Target, the phosphocarrier protein NPr from Pseudomonadota: MTPTKQKLKIVNIKGLHARASAKLVEVVESFDAEATVSHDGQSANADSIMGLLMLAASNGSIIEVETRGPDADALGHAIAALVADKFGEGD

Starting antibody Fv: VH: QVQLQQSGPRLVRPSQTLSLTCAISGDSITNSLAIWSWIRQSPSRGLEWLGRTRYSGKWKNDYAVSVKSRITVNPDTSRNQFTLQLNSVTPEDTALYYCARVAILDDGISFDYWGQGTLVTVSS VL: QSALTQPASVSGSPGQSITISCTGTSSDVERLLQVSWYQQHPDKAPKVLLYDVSERASGVSSRFSGSKSGNTASLTISGLQAEDQADYHCSSIADEHTQVFGGGTKLTVL

This is the structural model for those sequences.
């Protein structure tokens, strides 16, 4: 399967904070695929809350998301939807 | 209220396996907003993080480099508890052992609930 | 030694403010991401005071405040009281797989 790669803008006020990172991990672990998230030259496995927290991606940040594996396209769409939905936050 | 109740032997001989249990009440070990951890404390090293387990559809474990070859943390969903196993102990493993919950909060993480502590002595 | 360095002891008089430092000494820890602070009285388990550098845990007095500058995080206790005499520990994420604690600081209230 061809990896997907996309840039997403963080639009929730708190950014990729601990609860948002936990939701992203849950999405990633629901697919037969893997994801890597990058911000400002730092990268993390998207199955790691601690790794995602270390990216320090705030509101307005551009993150790069790469997905790989059998469900790479579906995971890519799910991650984009989660980010656009402000990680389910009503800010 | 979340409570962590520890149990296990207080004396272990060198080369044997140290095994401790942490029973959880007031929360579920499968709570995806919690991370279940083991920490030890000694006069020479202070608080030392040992390892953790977390469930979010799969179990994921992480261990401190210093003990990675000897440690296992095992969740038990049927009993709502988790265990520490530390193999091949030496007197350097003598310490006060704590289990703790890491809460995944809005802006961060913290060790918000701790067990009562178990002093384990490793001696012949 | 821990990758987070704290002074072994600090002291202050009732009513004063004191500050306890926590310095990241390795490339993994110097960013001080997700710093948290714990109070430990003798023979008791640690109790969380602050997380994410400056956020107070539920029920924690506003006399406890936190900050970070460069590779050093700080816990400040204002209006020092006798019951503040305890050990204080900082903690941080070290990498995606590990967390670390500082060596601890004994606060004496004189």
């Amino acid at each position: 399967m061809t990896p997907t790669k996309q840039k997403l803008k963080i639009v929730n006020i708190k950014g990729l904070h601990a609860r948002a990172s936990a939701k992203l991990v849950e999405v990633v672990e629901s697919f037969d695929a893997e994801a890597t998230v990058s911000h400002d030259g730092q990268s993390a496995n998207a199955d790691s809350i601690m790794g995602l927290l270390m990216l320090a991606a705030s509101n307005g940040s551009i993150i790069e998301v790469e997905t790989r594996g059998p469900d790479a396209d579906a995971l890519g769409h799910a991650i984009a939807a989660l980010v656009a939905d402000k990680f389910g936050e009503g800010d | 209220q979340v409570q962590l109740q520890q149990s296990g032997p207080r004396l272990v001989r060198p080369s044997q396996t140290l095994s401790l249990t942490c029973a959880i009440s007031g929360d579920s070990i499968t709570n995806s907003l919690a991370i279940w951890s083991w920490i030890r404390q000694s006069p020479s090293r202070g608080l030392e993080w040992l390892g953790r387990t977390r469930y979010s559809g799969k179990w994921k474990n992480d261990y401190a480099v210093s003990v990675k070859s000897r440690i296992t943390v095992n969740p038990d969903t049927s009993r709502n508890q988790f265990t520490l196993q530390l193999n091949s102990v030496t007197p350097e493993d003598t310490a006060l052992y704590y289990c703790a919950r890491v809460a995944i909060l809005d802006d961060g993480i913290s060790f918000d609930y701790w067990g009562q502590g178990t002093l384990v002595t490793v001696s012949s | 030694q821990s990758a987070l360095t704290q002074p072994a002891s600090v002291s202050g008089s009732p009513g004063q403010s004191i500050t306890i430092s926590c310095t990241g000494t390795s490339s993994d820890v110097e960013r001080l991401l997700q710093v948290s602070w714990y109070q430990q009285h003798p023979d008791k388990a640690p109790k969380v005071l602050l997380y994410d550098v400056s956020e107070r845990a539920s029920g924690v007095s506003s006399r406890f405040s936190g900050s970070k500058s460069g590779n050093t995080a700080s816990l400040t206790i204002s209006g020092l009281q006798a019951e503040d005499q305890a050990d204080y520990h900082c903690s941080s994420i070290a990498d995606e797989h590990t967390q670390v604690f500082g060596g601890g600081t004994k606060l004496t209230v004189l």

The site on NPr has a hydrophobic helical patch at Ile49, Met50, Leu53 and Met54, a second helix spanning Ala18 to Ser30, and a polar rim that includes Lys14, His17, Asn45, Asp47 and Ser48. Antibody residues are marked heavy or light and numbered sequentially along each chain; unmarked residues belong to NPr. All structures and outcomes come from prediction, not measurement. Each variant is built on the baseline, the best design so far.

Against the baseline, heavy Gly108→Tyr likely loses on binding by a wide margin. This CDR-H3 position only grazes Ala18 with either residue, and light Glu96 loses its packing against Ser48. The loop may need glycine's small size or backbone freedom.

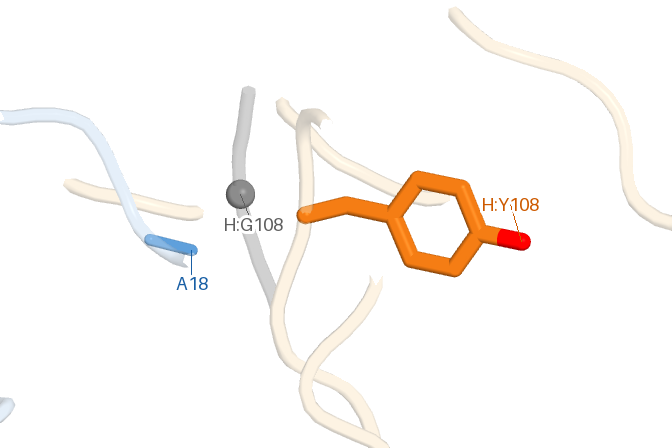
Heavy Gly108→Tyr near Ala18, with the old residue gray, the new one orange and the target blue. Only one of the repeated predictions is pictured each time, with dashes for its possible hydrogen bonds; the text counts only contacts that most of the models share.

The heavy Ile109→Leu variant should bind NPr about as well as the baseline, and is not retained. Leucine keeps the CDR-H3 contact with Met50 and also reaches Leu53. Losses elsewhere, including the hydrogen bond from heavy Ser32 to Glu26, may offset this.

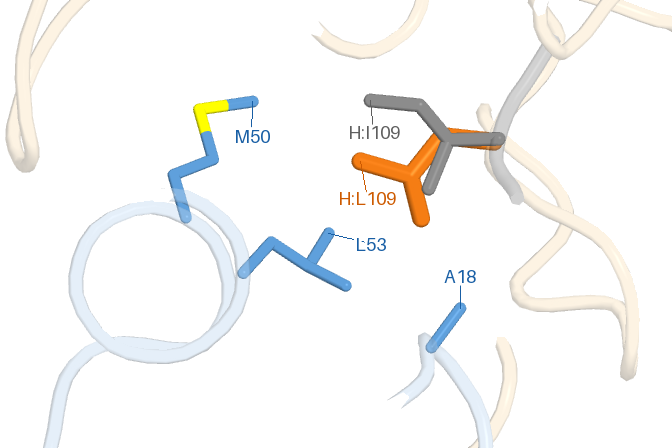
Heavy Ile109→Leu with Ala18, Met50 and Leu53.

Introducing heavy Ser32→Arg, heavy Leu105→Trp, light Ile93→Trp and light Gln99→Met decreases predicted affinity. The arginine forms a salt bridge to Glu26, but heavy 105 loses its backbone hydrogen bond to Arg19. Light 93 gives up Leu53 and Met54, and light 99 leaves Met50. Poorer coverage of the hydrophobic patch is a plausible cause, although no substitution is isolated.

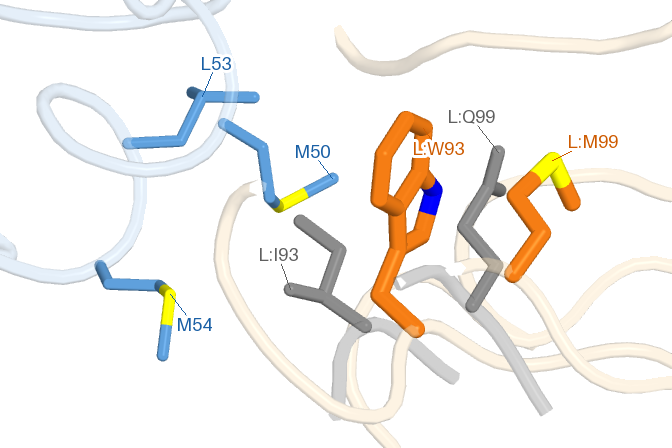
Light Ile93→Trp and light Gln99→Met with Met50, Leu53 and Met54.

Against NPr, the light Arg31→Tyr variant is predicted to perform worse than the baseline. The CDR-L1 arginine hydrogen-bonds to Gln42 and the Met54 backbone, whereas tyrosine finds no lasting partner. A rigid ring apparently cannot replace this long, flexible donor.

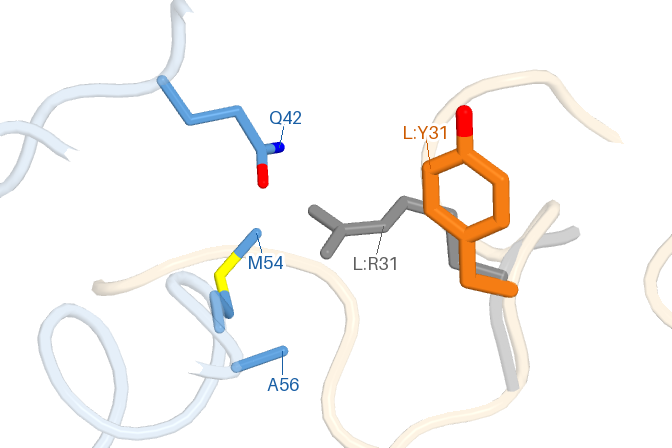
Light Arg31→Tyr with Gln42, Met54 and Ala56.

For the variant combining heavy Ser32→Thr, heavy Lys60→Gln, heavy Asp106→Asn and light Arg31→Thr, the modelled interface binds far worse. All four original residues make polar contacts, including salt bridges from heavy Lys60 to Asp47 and heavy Asp106 to Lys14. Removing these charges may be costly, but the variant cannot be placed reliably on NPr, so its contacts are unknown.

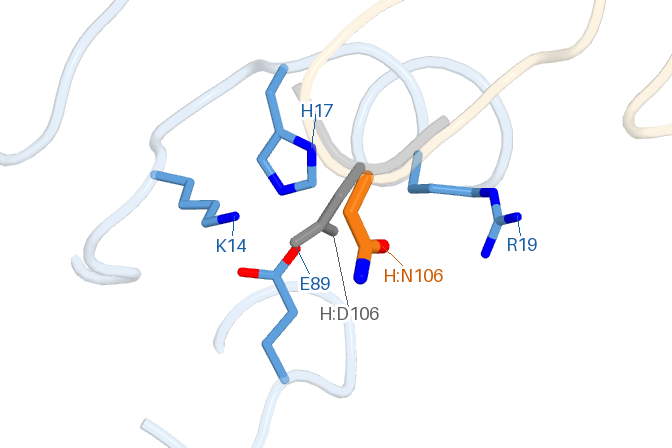
Heavy Asp106→Asn with Lys14, His17, Arg19 and Glu89.

Against the baseline, the combination of heavy Asp107→Ser, heavy Ile109→Leu, light Leu33→Val and light Ala57→Pro likely wins on binding. Heavy Leu109 and light Val33 both gain Leu53 while keeping Met50 and Met54, respectively. Heavy 107 remains peripheral, and light 57 stays out of contact. Fuller enclosure of Leu53 may help, but heavy Ile109→Leu alone is neutral, so the gain seems to require at least one of its companions. All four enter the baseline.

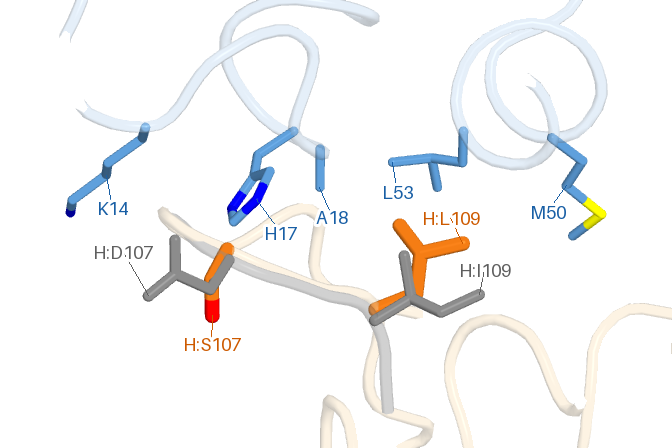
Heavy Ile109→Leu and heavy Asp107→Ser with Lys14, His17, Ala18, Met50 and Leu53.

The variant carrying heavy Arg52→Met, light Val33→Phe, light Ile93→Met and light Asp95→Gly should bind less tightly than the baseline. Light 93 loses Met54, while the other substituted positions keep their partners. Heavy Leu109 also releases Met50, and light Glu96 loses its hydrogen bond to Asn45. Hydrophobicity alone seems insufficient around this patch without a matching shape.

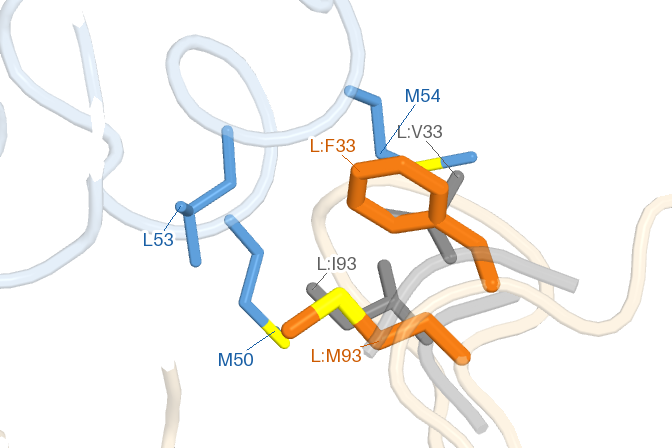
Light Ile93→Met and light Val33→Phe with Met50, Leu53 and Met54.

Introducing heavy Asp106→Trp, light Arg31→Ile, light Val33→Thr and light Ala94→Phe lowers the expected affinity. Tryptophan trades the Lys14 salt bridge for contact with Arg19, isoleucine loses the hydrogen bond to the Met54 backbone, and threonine lets go of Leu53. Phenylalanine, like alanine, merely brushes Met54. Any of these changes could contribute.

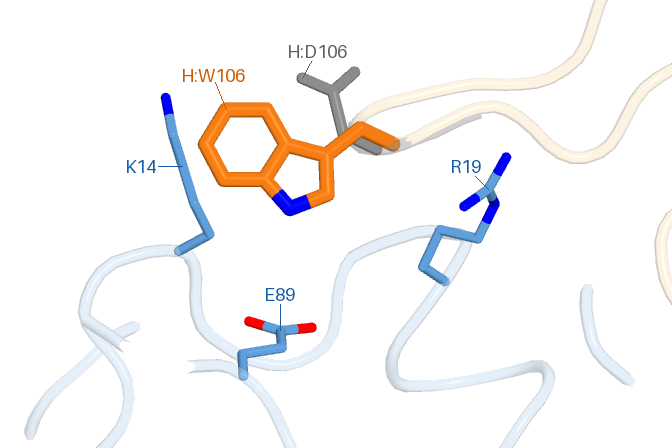
Heavy Asp106→Trp with Lys14, Arg19 and Glu89.

Against NPr, heavy Ser56→Ala is predicted to perform on par with the baseline. Both residues sit in CDR-H2 at the fringe of Val25, Glu26 and Glu29, suggesting that the hydroxyl contributes little in this background. Serine stays.

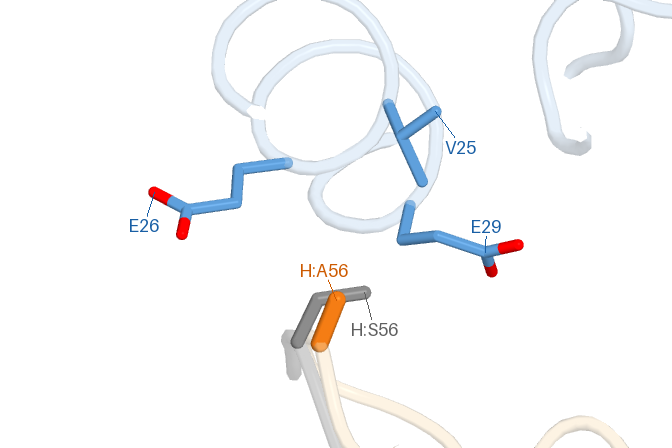
Heavy Ser56→Ala with Val25, Glu26 and Glu29.

For the heavy Leu33→Lys variant, the computed interface binds worse. In the current baseline this CDR-H1 leucine only skims Ala22; lysine makes no persistent contact, and heavy Ser56 gains a hydrogen bond to Glu29. These contacts do not readily explain the decline.

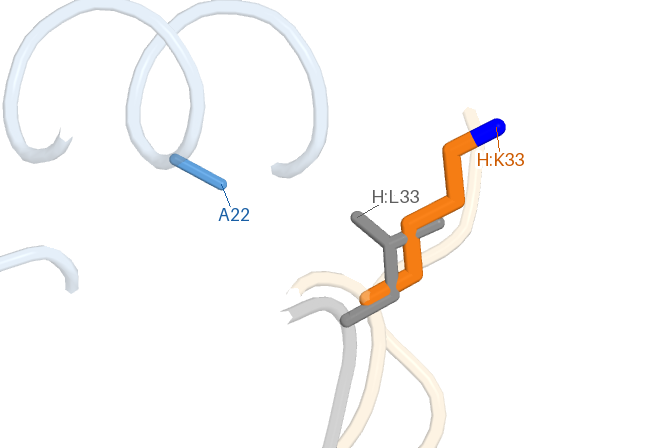
Heavy Leu33→Lys with Ala22.

Against the baseline, heavy Arg52→Ser likely wins on binding, and is carried forward. The CDR-H2 arginine lies against Met50, whereas serine does not reach NPr, and heavy Leu109 also loses Met50. No new contact accounts for the gain. One possibility is that a bulky, charged group is unfavorable beside the hydrophobic patch.

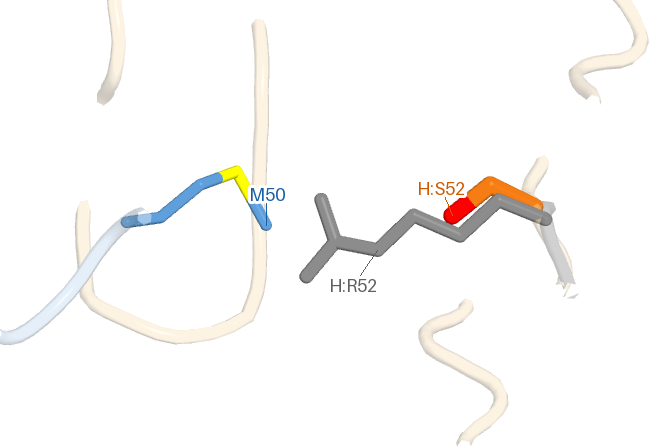
Heavy Arg52→Ser with Met50.

The light Glu96→Val variant should bind less tightly than the baseline. Valine keeps the backbone hydrogen bond from CDR-L3 to Ser48 and adds packing and a backbone hydrogen bond with Gly51. It loses glutamate's bond to the Asn45 backbone, which the additions apparently cannot replace.

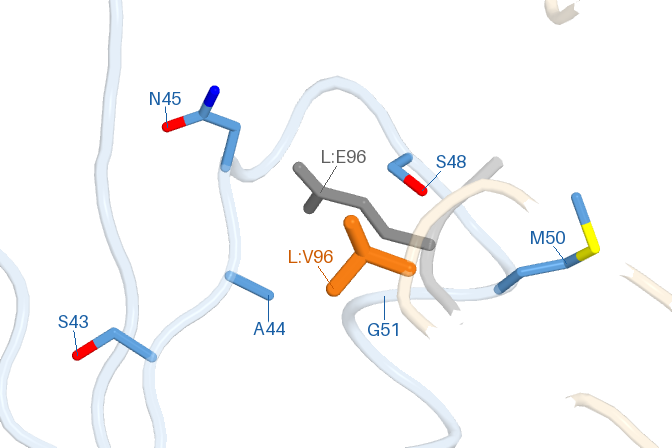
Light Glu96→Val with Asn45, Ser48, Gly51 and their neighbors.

Introducing heavy Ser56→His, heavy Gly108→Trp, light Asp95→Val and light Gln99→Phe sharply decreases predicted affinity. Histidine reaches Ala22, but the other three gain no partners. Heavy Arg54 shifts from Ile49 to Glu29 and Asp47, heavy Lys60 leaves Ser48, and heavy Leu105 loses its backbone bond to Arg19. The result resembles that of tyrosine at heavy 108, although tryptophan cannot be singled out here.

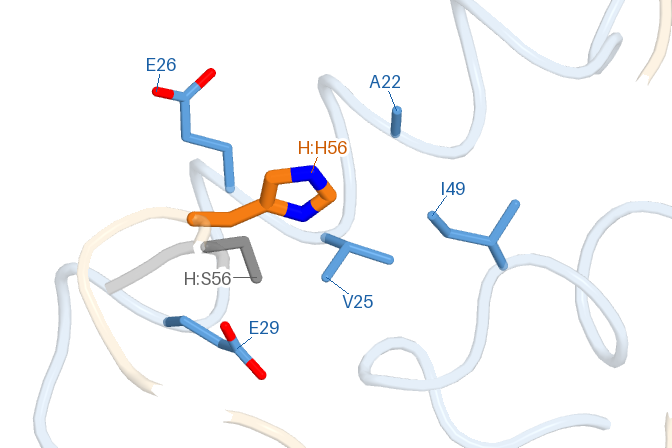
Heavy Ser56→His with Ala22, Val25, Glu26, Glu29 and Ile49.

Against NPr, light Asp95→Tyr is expected to perform worse than the baseline. Aspartate lightly contacts Met50 and Met54, tyrosine only the latter, and neighboring light Glu96 loses its backbone hydrogen bond to Ser48. Light 95 may therefore matter mainly for the shape of CDR-L3.

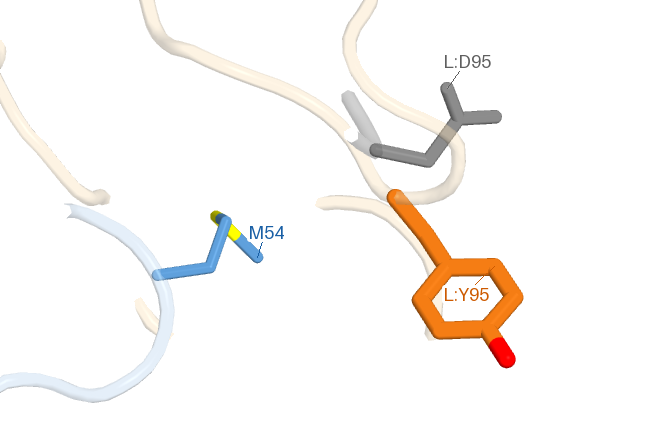
Light Asp95→Tyr with Met54.

For the heavy Ser56→Lys variant, the modelled interface binds worse. Lysine extends onto Ala22, Val25 and Ile49, while heavy Arg54 again exchanges Ile49 for polar contacts with Glu29 and Asp47. Given that alanine is tolerated, the cost may come from displacing this neighbor or bringing a charge onto a nonpolar surface.

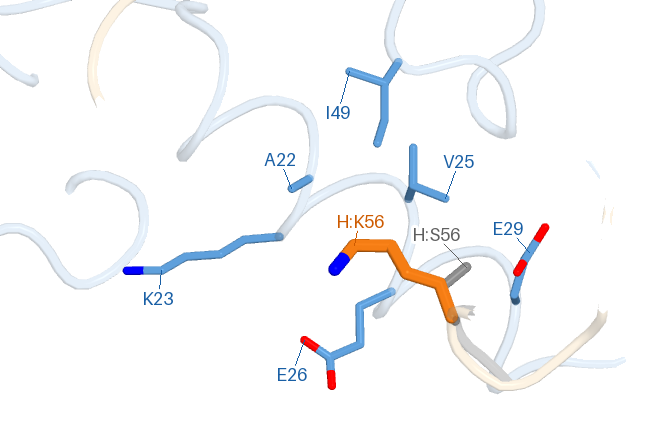
Heavy Ser56→Lys with Ala22, Val25, Glu29, Ile49 and their neighbors.

Against the baseline, light Glu96→Met likely loses on binding. Methionine lies along Ala44, Asn45, Ser48 and Gly51 and preserves the backbone bond to Ser48. Like valine, however, it lacks the hydrogen bond to Asn45, supporting the inference that polar pairing here outweighs added packing.

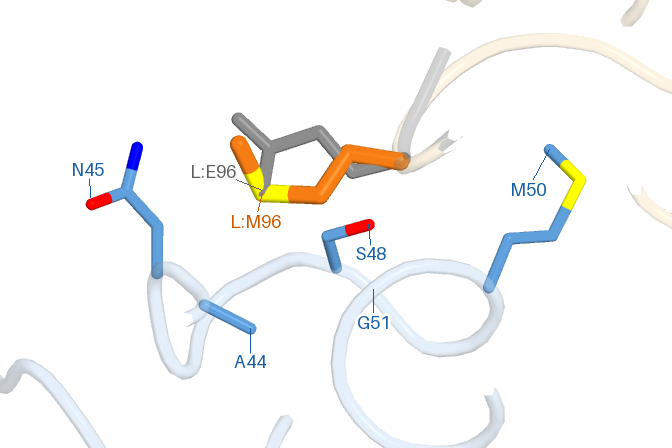
Light Glu96→Met with Ala44, Asn45, Ser48, Met50 and Gly51.

The light Gln34→Asp variant should bind about as well as the baseline, and is not adopted. Glutamine rests against Leu53, which the shorter aspartate scarcely reaches. This CDR-L1 contact appears to be a minor one.

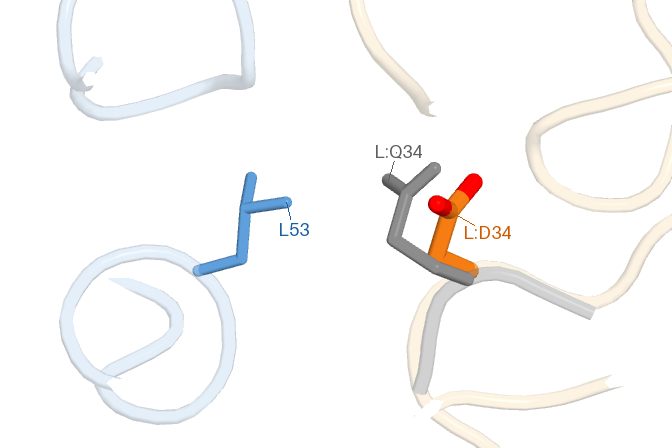
Light Gln34→Asp with Leu53.

Introducing heavy Gly57→Leu increases predicted affinity, and the substitution is kept. Glycine has no stable contact, whereas leucine settles against Glu26, Glu29 and Ser30 and makes a backbone hydrogen bond to Glu29. It probably helps by extending CDR-H2 along the helix, where even glutamates offer nonpolar methylene groups for packing.

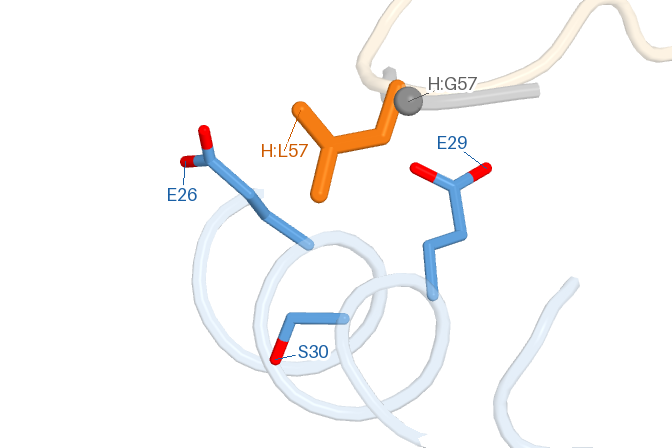
Heavy Gly57→Leu with Glu26, Glu29 and Ser30.

This last variant is the best overall and is predicted to bind far better than the starting antibody, with a confidently modelled interface. It carries Arg52→Ser, Gly57→Leu, Asp107→Ser and Ile109→Leu in the heavy chain, and Leu33→Val and Ala57→Pro in the light chain.

Final design: VH: QVQLQQSGPRLVRPSQTLSLTCAISGDSITNSLAIWSWIRQSPSRGLEWLGSTRYSLKWKNDYAVSVKSRITVNPDTSRNQFTLQLNSVTPEDTALYYCARVAILDSGLSFDYWGQGTLVTVSS VL: QSALTQPASVSGSPGQSITISCTGTSSDVERLVQVSWYQQHPDKAPKVLLYDVSERPSGVSSRFSGSKSGNTASLTISGLQAEDQADYHCSSIADEHTQVFGGGTKLTVL

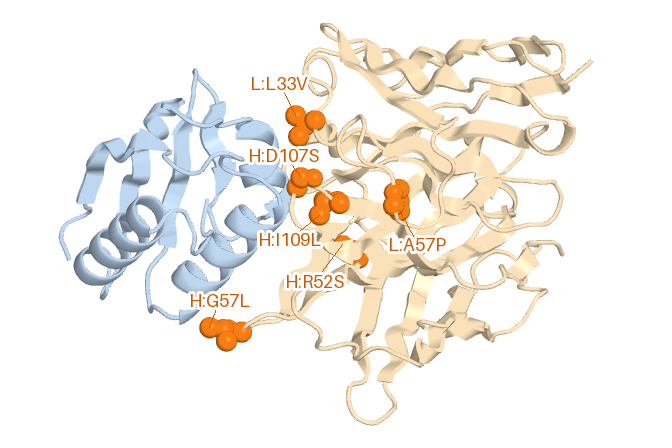
The final complex, with NPr pale blue, the antibody pale orange and side chains that differ from the start as orange spheres.

The predictions favor aliphatic side chains of modest size around NPr's hydrophobic patch: light Ile93 against Met50, Leu53 and Met54, light Val33 and heavy Leu109 around Leu53, and heavy Ile104 against Ala18 and Ile49. At the rim they favor light Glu96 bonded to Asn45 and Ser48, and arginine over tyrosine at light 31. Heavy Asp106 pairs with Lys14, although its replacements are tested only in combination. In CDR-H2, the preference is for serine over arginine at heavy 52, a small residue at heavy 56 and leucine at heavy 57.

They disfavor aromatic residues at heavy 108, tyrosine at light 95, lysine at heavy 33 or 56, and hydrophobic replacements for light Glu96. Added packing appears most useful where it leaves the existing hydrogen bonds and neighboring side chains in place.